The target was glutamyl-tRNA amidotransferase from Actinomycetota, possibly a single domain of it: MGLLEQIRADLTAAMRSKDKLVISTLRSVVAAVQEAEVAGASATTLDDEQVEKVIAAQAKRRVEAAEAFDQGGRTEKAADERAELKILESYLPEQLDPDALTEIIERILTEGGFATMADMGQAMKAINAEVAGKAEGRLIAELVKSRLS

The starting design was a 92-residue minibinder: MSSEEKFRKLLRKFREKIKELKNEELREAMLDALDKKGEEVLAQHESLSLEEYIELILERLDFIHARLAPDDEDGKKFADDFIDIAFEILDQ

Structure prediction before any mutation:
Amino acid sequence: MGLLEQIRADLTAAMRSKDKLVISTLRSVVAAVQEAEVAGASATTLDDEQVEKVIAAQAKRRVEAAEAFDQGGRTEKAADERAELKILESYLPEQLDPDALTEIIERILTEGGFATMADMGQAMKAINAEVAGKAEGRLIAELVKSRLS
Amino acid sequence: MSSEEKFRKLLRKFREKIKELKNEELREAMLDALDKKGEEVLAQHESLSLEEYIELILERLDFIHARLAPDDEDGKKFADDFIDIAFEILDQ
């Protein structure tokens, strides 16, 4: 079963169980997939990799919204965004927790001899080769910067 | 109530809700889509469950919202209200 077919099946199940959070979250994914399917000169059907990218983009929007709500003191709305984020993440490759990511980054920096900000580009290339898709790029960059500066 | 009767009731409730939209372009597009998609779904109702028919309608309305008014906060609230209506119908 393809990823979009699984999402549609989960949406039907959520309708039956009246899980409003899952319904709302997965409806946004389906809408975004449909928009992507008609964005070009002719309609296309997205494959699983393309659907995964749509889901990842939807997840990124929730991270950004949650951070904005927290900065504005809207903690309940931030929690709502993070609950949607958790649902979206269940369709994406398992993400590394911060401690596991830090250990990988420190190992690669040590093994590669990457010691200063001049090494940032090469360090990021090496780290992304191992962890791409399993951690947010902003977090990776932040952790690498903290070790090289 | 039969699944067809429930679905027709849902279409009536969605229509009344859509009429409350202030954005005229979005409102007109959603009413047209509701009528057309509702007829398509009713012609095929025996092949799908009531939940699946509701999803097809919601999918069409979500597509129109995303195309015509992606940043319209009223449209986002109405999308949530449609789920509430669906739950009321499924409980009958």

The site on the target was mostly helical, with nonpolar side chains such as Met15, Ile23 and Val30 lying among the positive charges of Arg8, Lys18, Lys20 and Arg27. The binder faced it with helix 3, from Glu51 to Arg67, and helix 4, from Ala79 to Asp91. Each variant was made from the best design so far, called the parent, and compared with it. None of these binders was made or assayed; structures and outcomes alike were computed.

From what the model said, alanine in place of Glu55 likely enhanced binding. The glutamate, in helix 3, had rested against the target's Leu11, Thr12 and Met15 and hydrogen bonded to Thr12. Alanine only grazed these residues, while the binder's Glu52 settled against Thr12. Crowding a charged group into this spot may have cost more than its hydrogen bonding repaid. This variant became the parent.

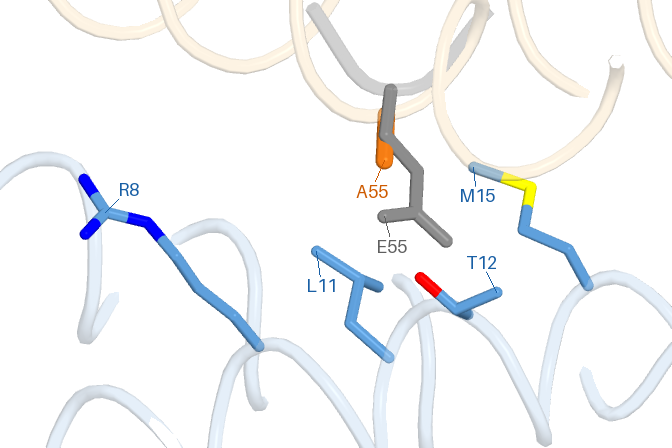
Alanine (orange) in place of Glu55 (gray), with the target's Arg8, Leu11, Thr12 and Met15 in blue. Here and below, any dashes link polar atoms that lie close in one sampled model; the discussion ignores those that don't recur across predictions.

Carrying alanine in place of Glu59, the binder was predicted to attach far less firmly. From helix 3, the glutamate had formed a salt bridge with the target's Arg8 and a hydrogen bond to its Gln34. Alanine lay against the target's Arg27, Val30 and Ala31, but a methyl group apparently could not make up for the polar links. The parent was kept.

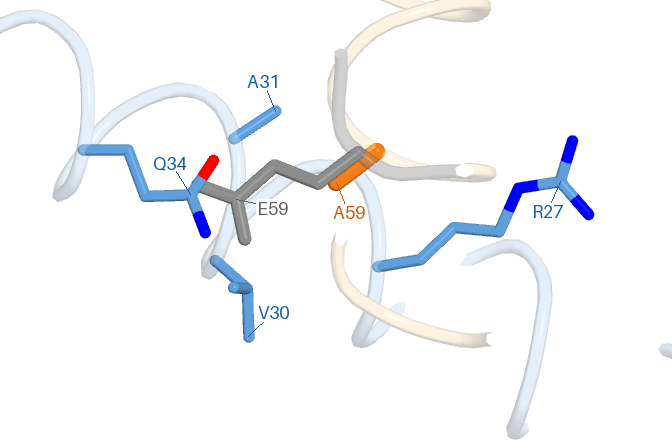
Alanine in place of Glu59, with the old binder laid onto the new pose beside the target's Arg27, Val30, Ala31 and Gln34.

Serine in place of Phe82 made predicted binding stronger. The phenylalanine, in helix 4, had found no lasting contact with the target, whereas serine hydrogen bonded to the target's Arg27. The binder's Ile83 shifted its packing from that arginine toward the target's Ser24, and the binder's Leu90 reached the target's Met15. A small hydroxyl side chain probably suited the arginine's charged tip better than a bulky ring. The mutation was carried forward alongside Ala55.

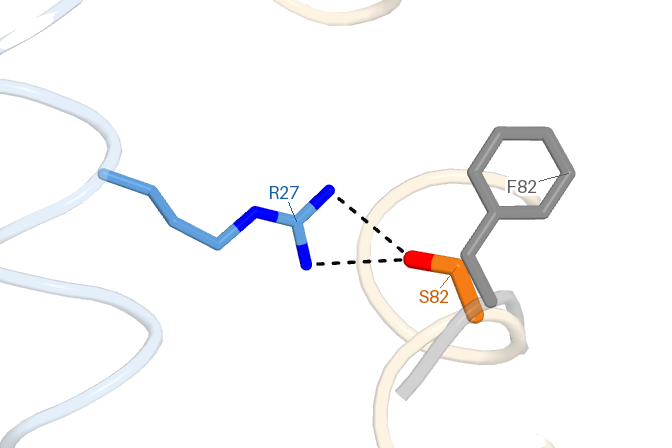
Serine in place of Phe82, with the target's Arg27.

The model indicated that phenylalanine in place of Leu58 likely improved binding. Leucine had leaned from helix 3 onto the target's Arg27, and the ring kept that contact while extending to the target's Met15. Methionine's flexible, sulfur-bearing chain packs well against aromatic rings, which may account for the gain. The parent now held Ala55, Phe58 and Ser82.

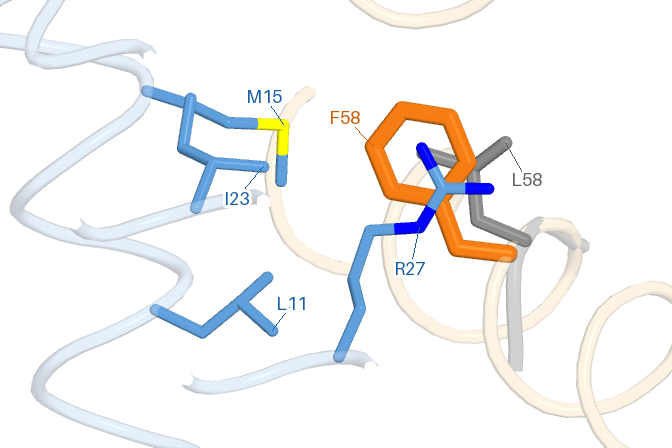
Phenylalanine in place of Leu58, with the target's Leu11, Met15, Ile23 and Arg27.

With valine in place of Phe58, the binder was expected to hold the target much less firmly. Valine still met the target's Arg27 but fell short of Met15. Being nonpolar seemed insufficient here without the length to span both residues. The parent retained Phe58.

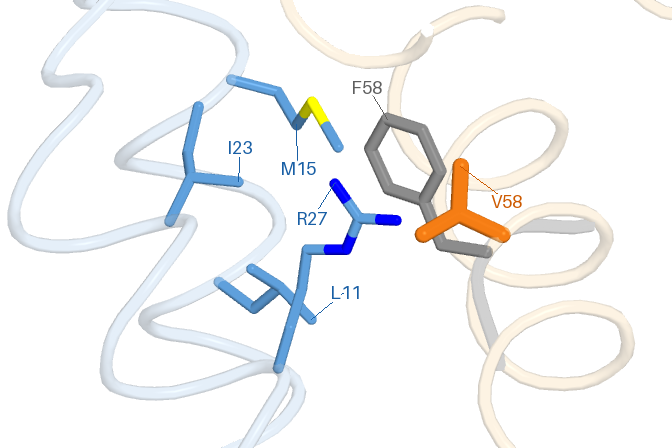
Valine in place of Phe58, with the target's Leu11, Met15, Ile23 and Arg27.

Valine in place of Ala66 left computed binding about the same. Alanine had sat against the target's Glu35 from the far end of helix 3, and valine only brushed that residue and the target's Ala31. The added nonpolar bulk seemed to find nothing to fill, and the mutation was not adopted.

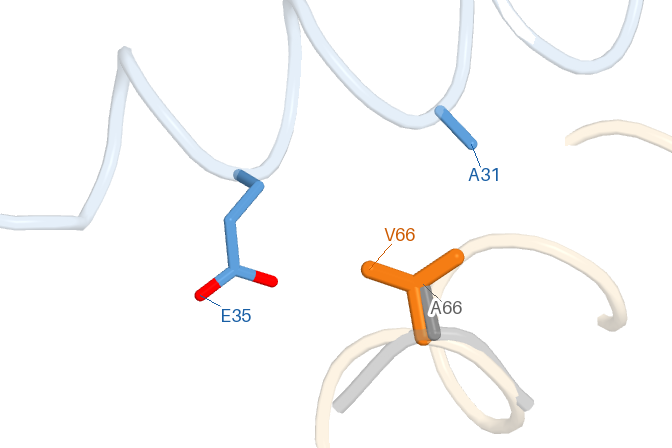
Valine in place of Ala66, with the target's Ala31 and Glu35.

By the model's account, serine in place of Ala66 likely had little effect on binding. Serine made only glancing contact with the target's Glu35 and gained no hydrogen bond across the interface. Together with the valine result, this suggested a position tolerant of modest changes in size and polarity. Ala66 stayed.

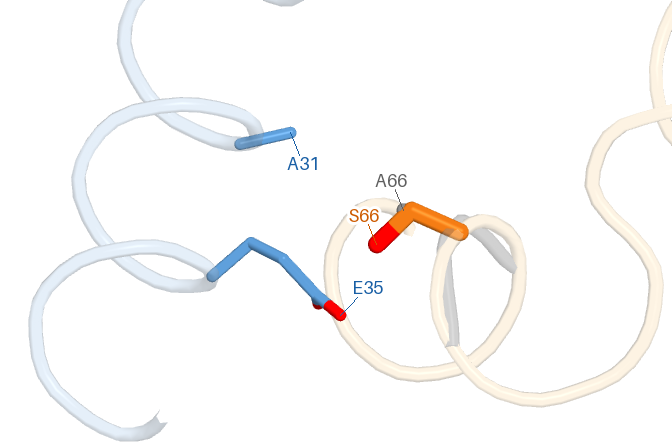
Serine in place of Ala66, with the target's Ala31 and Glu35.

Bearing methionine in place of Asp62, the binder was predicted to attach less firmly. The aspartate, in helix 3, had both lain against the target's Arg27 and formed a salt bridge with it. Methionine preserved only the packing. The binder's Ala55, Phe58 and Phe63 picked up contacts with the target's Leu11, Ile23 and Glu35, respectively, but these apparently did not offset the lost charge pair. The parent was unchanged.

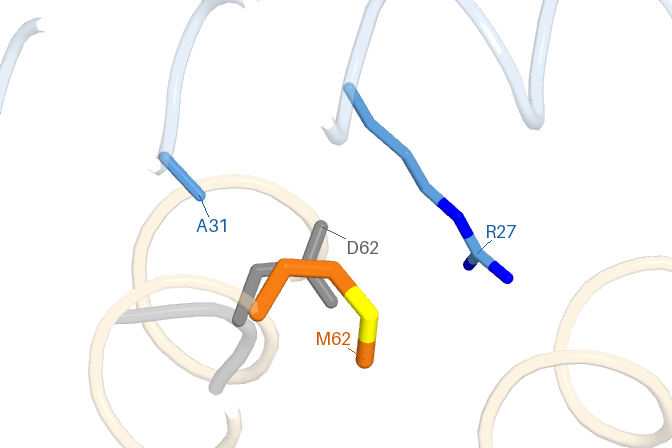
Methionine in place of Asp62, with the target's Arg27 and Ala31.

Arginine in place of Phe87 made modelled binding weaker. The ring, in helix 4, had covered the target's Lys18, Lys20 and Ile23. Arginine touched Lys18 and hydrogen bonded to its backbone, and the binder's Asp91 also packed against that lysine, but position 87 lost Lys20 and Ile23. Reduced nonpolar cover and a positive charge near the lysines were both plausible costs. The variant was set aside.

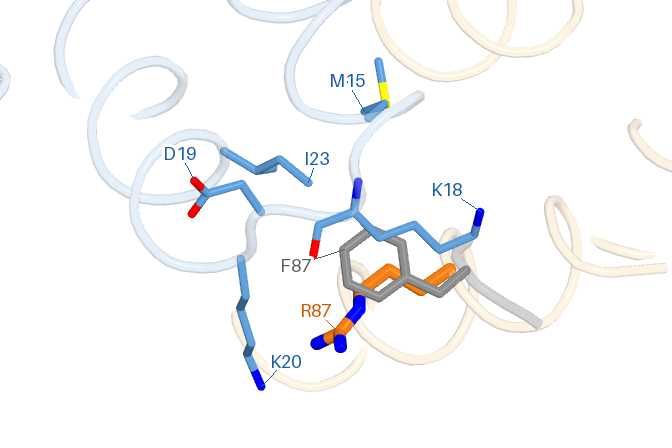
Arginine in place of Phe87, with the target's Met15, Lys18, Asp19, Lys20 and Ile23.

According to the model, phenylalanine in place of Asp62 likely diminished binding. The ring rested on the target's Arg27 without the salt bridge. The binder gained packing against the target's Arg8, Leu11 and Ile23, while its Glu59 lost the hydrogen bond to the target's Gln34. Aromatic rings can pair favorably with arginine, yet here a carboxylate seemed the better partner. Asp62 was kept.

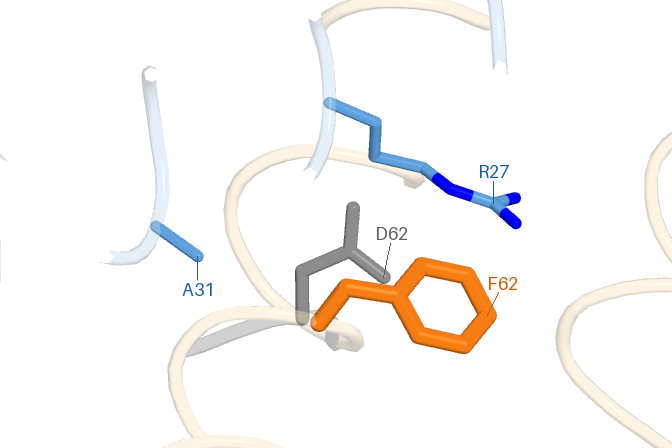
Phenylalanine in place of Asp62, with the target's Arg27 and Ala31.

Carrying glycine in place of Arg67, the binder was expected to attach about as firmly as its parent. The arginine, in helix 3, had only skimmed the target's Glu35 and Val38, and glycine remained in faint contact with Glu35. Since the whole side chain could go, it probably added little to the interface. The mutation was not carried forward.

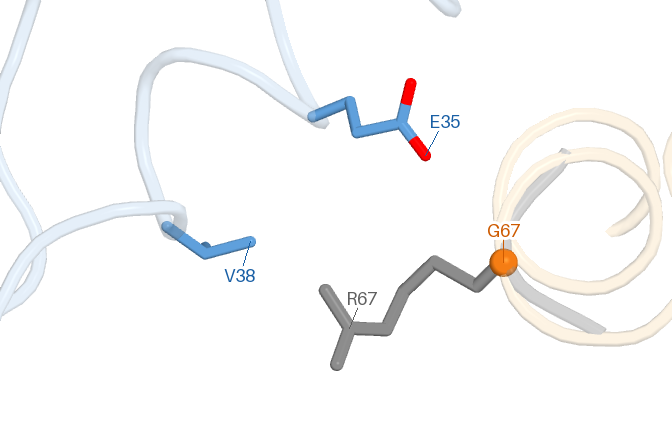
Glycine in place of Arg67, with the target's Glu35 and Val38.

Valine in place of Phe87 weakened predicted binding. Valine held on to the target's Lys18 and Lys20 but missed Ile23. Although the binder's Asp91 gained packing against Lys18, its Asp80 lost a salt bridge to Lys20 and its Asp62 lost packing against the target's Arg27. Both valine and arginine at position 87 had given up Ile23, suggesting that the ring's reach to it mattered. The parent stood.

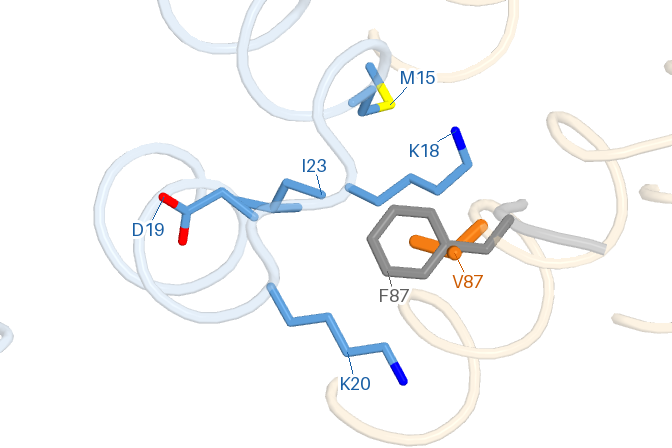
Valine in place of Phe87, with the target's Met15, Lys18, Asp19, Lys20 and Ile23.

From what the model said, serine in place of Ala55 likely made no real difference to binding. Like alanine, serine scarcely met the target's Leu11, Thr12 and Met15. A hydroxyl was thus tolerated, implying that the original glutamate's drawback lay in its size or charge. The parent kept alanine.

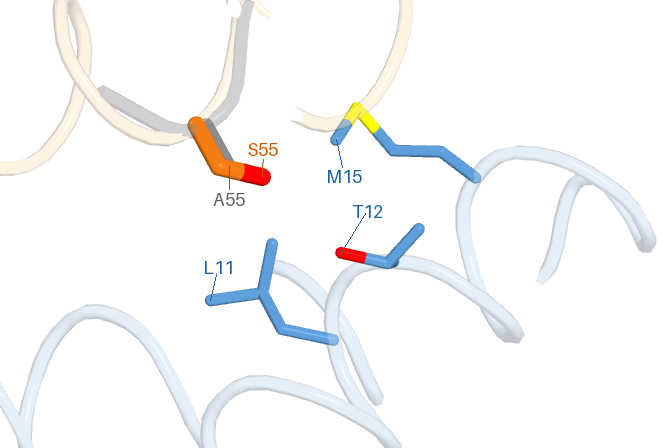
Serine in place of Ala55, with the target's Leu11, Thr12 and Met15.

With tyrosine in place of Asp62, the binder was computed to grip less firmly. Tyrosine spread over the target's Arg27, Ser28 and Ala31 but formed no salt bridge. New packing appeared at the target's Leu11 and Ile23, while the binder's Phe58 left Arg27, its Phe63 left the target's Val38, and its Glu59 lost the hydrogen bond to the target's Gln34. The missing charge, shared with methionine and phenylalanine here, was the simplest explanation. The variant was dropped.

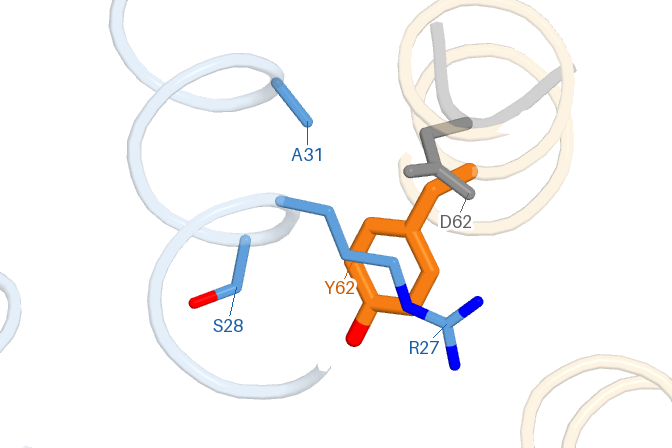
Tyrosine in place of Asp62, with the target's Arg27, Ser28 and Ala31.

Tryptophan in place of Ser82 made predicted binding far weaker. The hydrogen bond to the target's Arg27 disappeared, and the large indole hardly engaged that residue. As with the original phenylalanine, aromatic bulk seemed a poor substitute for a well-placed hydroxyl, though the contacts alone did not explain the size of the fall. Ser82 remained.

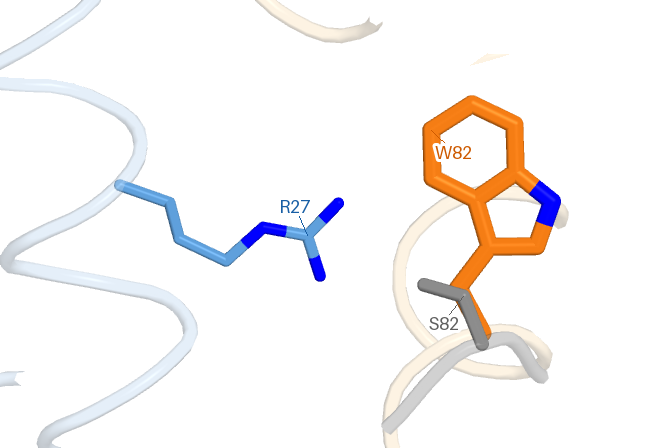
Tryptophan in place of Ser82, with the target's Arg27.

The model suggested that glutamate in place of Phe58 likely reduced binding. Glutamate stayed against the target's Arg27 and added a salt bridge to it, and the binder's Phe63 gained contact with the target's Glu35. Like valine, however, glutamate gave up the target's Met15. Another acid for an arginine already paired with the binder's Asp62 was probably worth less than that packing, and the parent was retained.

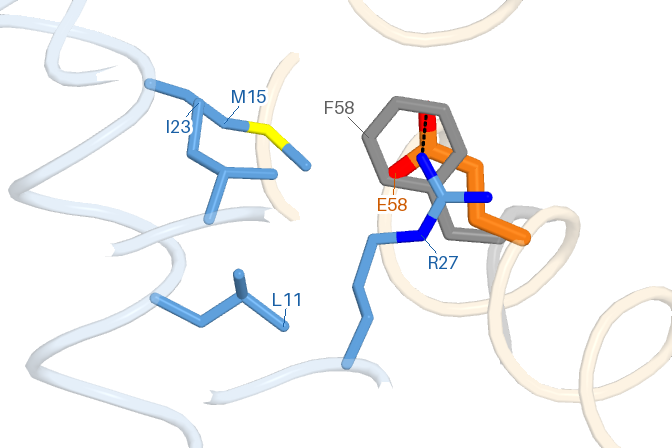
Glutamate in place of Phe58, with the target's Leu11, Met15, Ile23 and Arg27.

The best design overall carried alanine in place of Glu55, phenylalanine in place of Leu58 and serine in place of Phe82. Its interface was modelled with confidence, and it was predicted to bind far better than the start. Its sequence was: MSSEEKFRKLLRKFREKIKELKNEELREAMLDALDKKGEEVLAQHESLSLEEYIALIFERLDFIHARLAPDDEDGKKFADDSIDIAFEILDQ

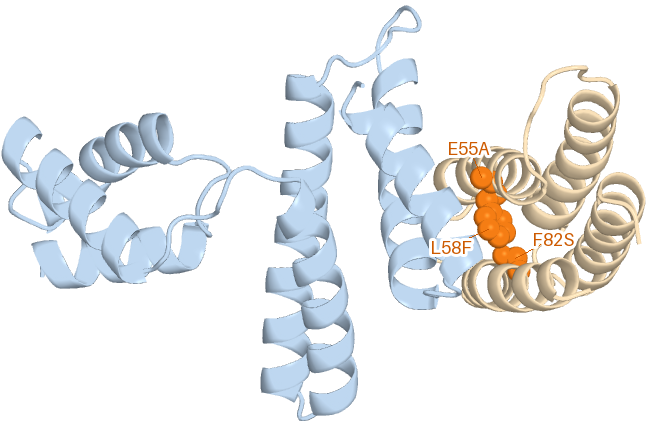
The whole final complex, with the target in pale blue, the binder in pale orange and the side chains that differ from the start as orange spheres.

The predictions favored a binder that gave the target's Arg27 polar partners, an aspartate at position 62 and a small serine at 82, and that met the target's Arg8 and Gln34 with a glutamate at 59. They favored large nonpolar rings where these could reach nonpolar partners: phenylalanine at 58 for the target's Met15, and at 87 for its Ile23 and neighboring lysines. Binder position 55 did best small and uncharged, while 66 and 67 were indifferent to the mutations tried. The binder's Asp80, Asp84 and Asp91 paired with the target's lysines, and its Glu51, Ile54, Phe63, Ile83 and Leu90 added packing, though no variant tested their worth. The changes to avoid, on these predictions, were removing the acid at 59 or 62, putting aromatic bulk at 82, and trading the ring at 58 or 87 for a short or charged side chain.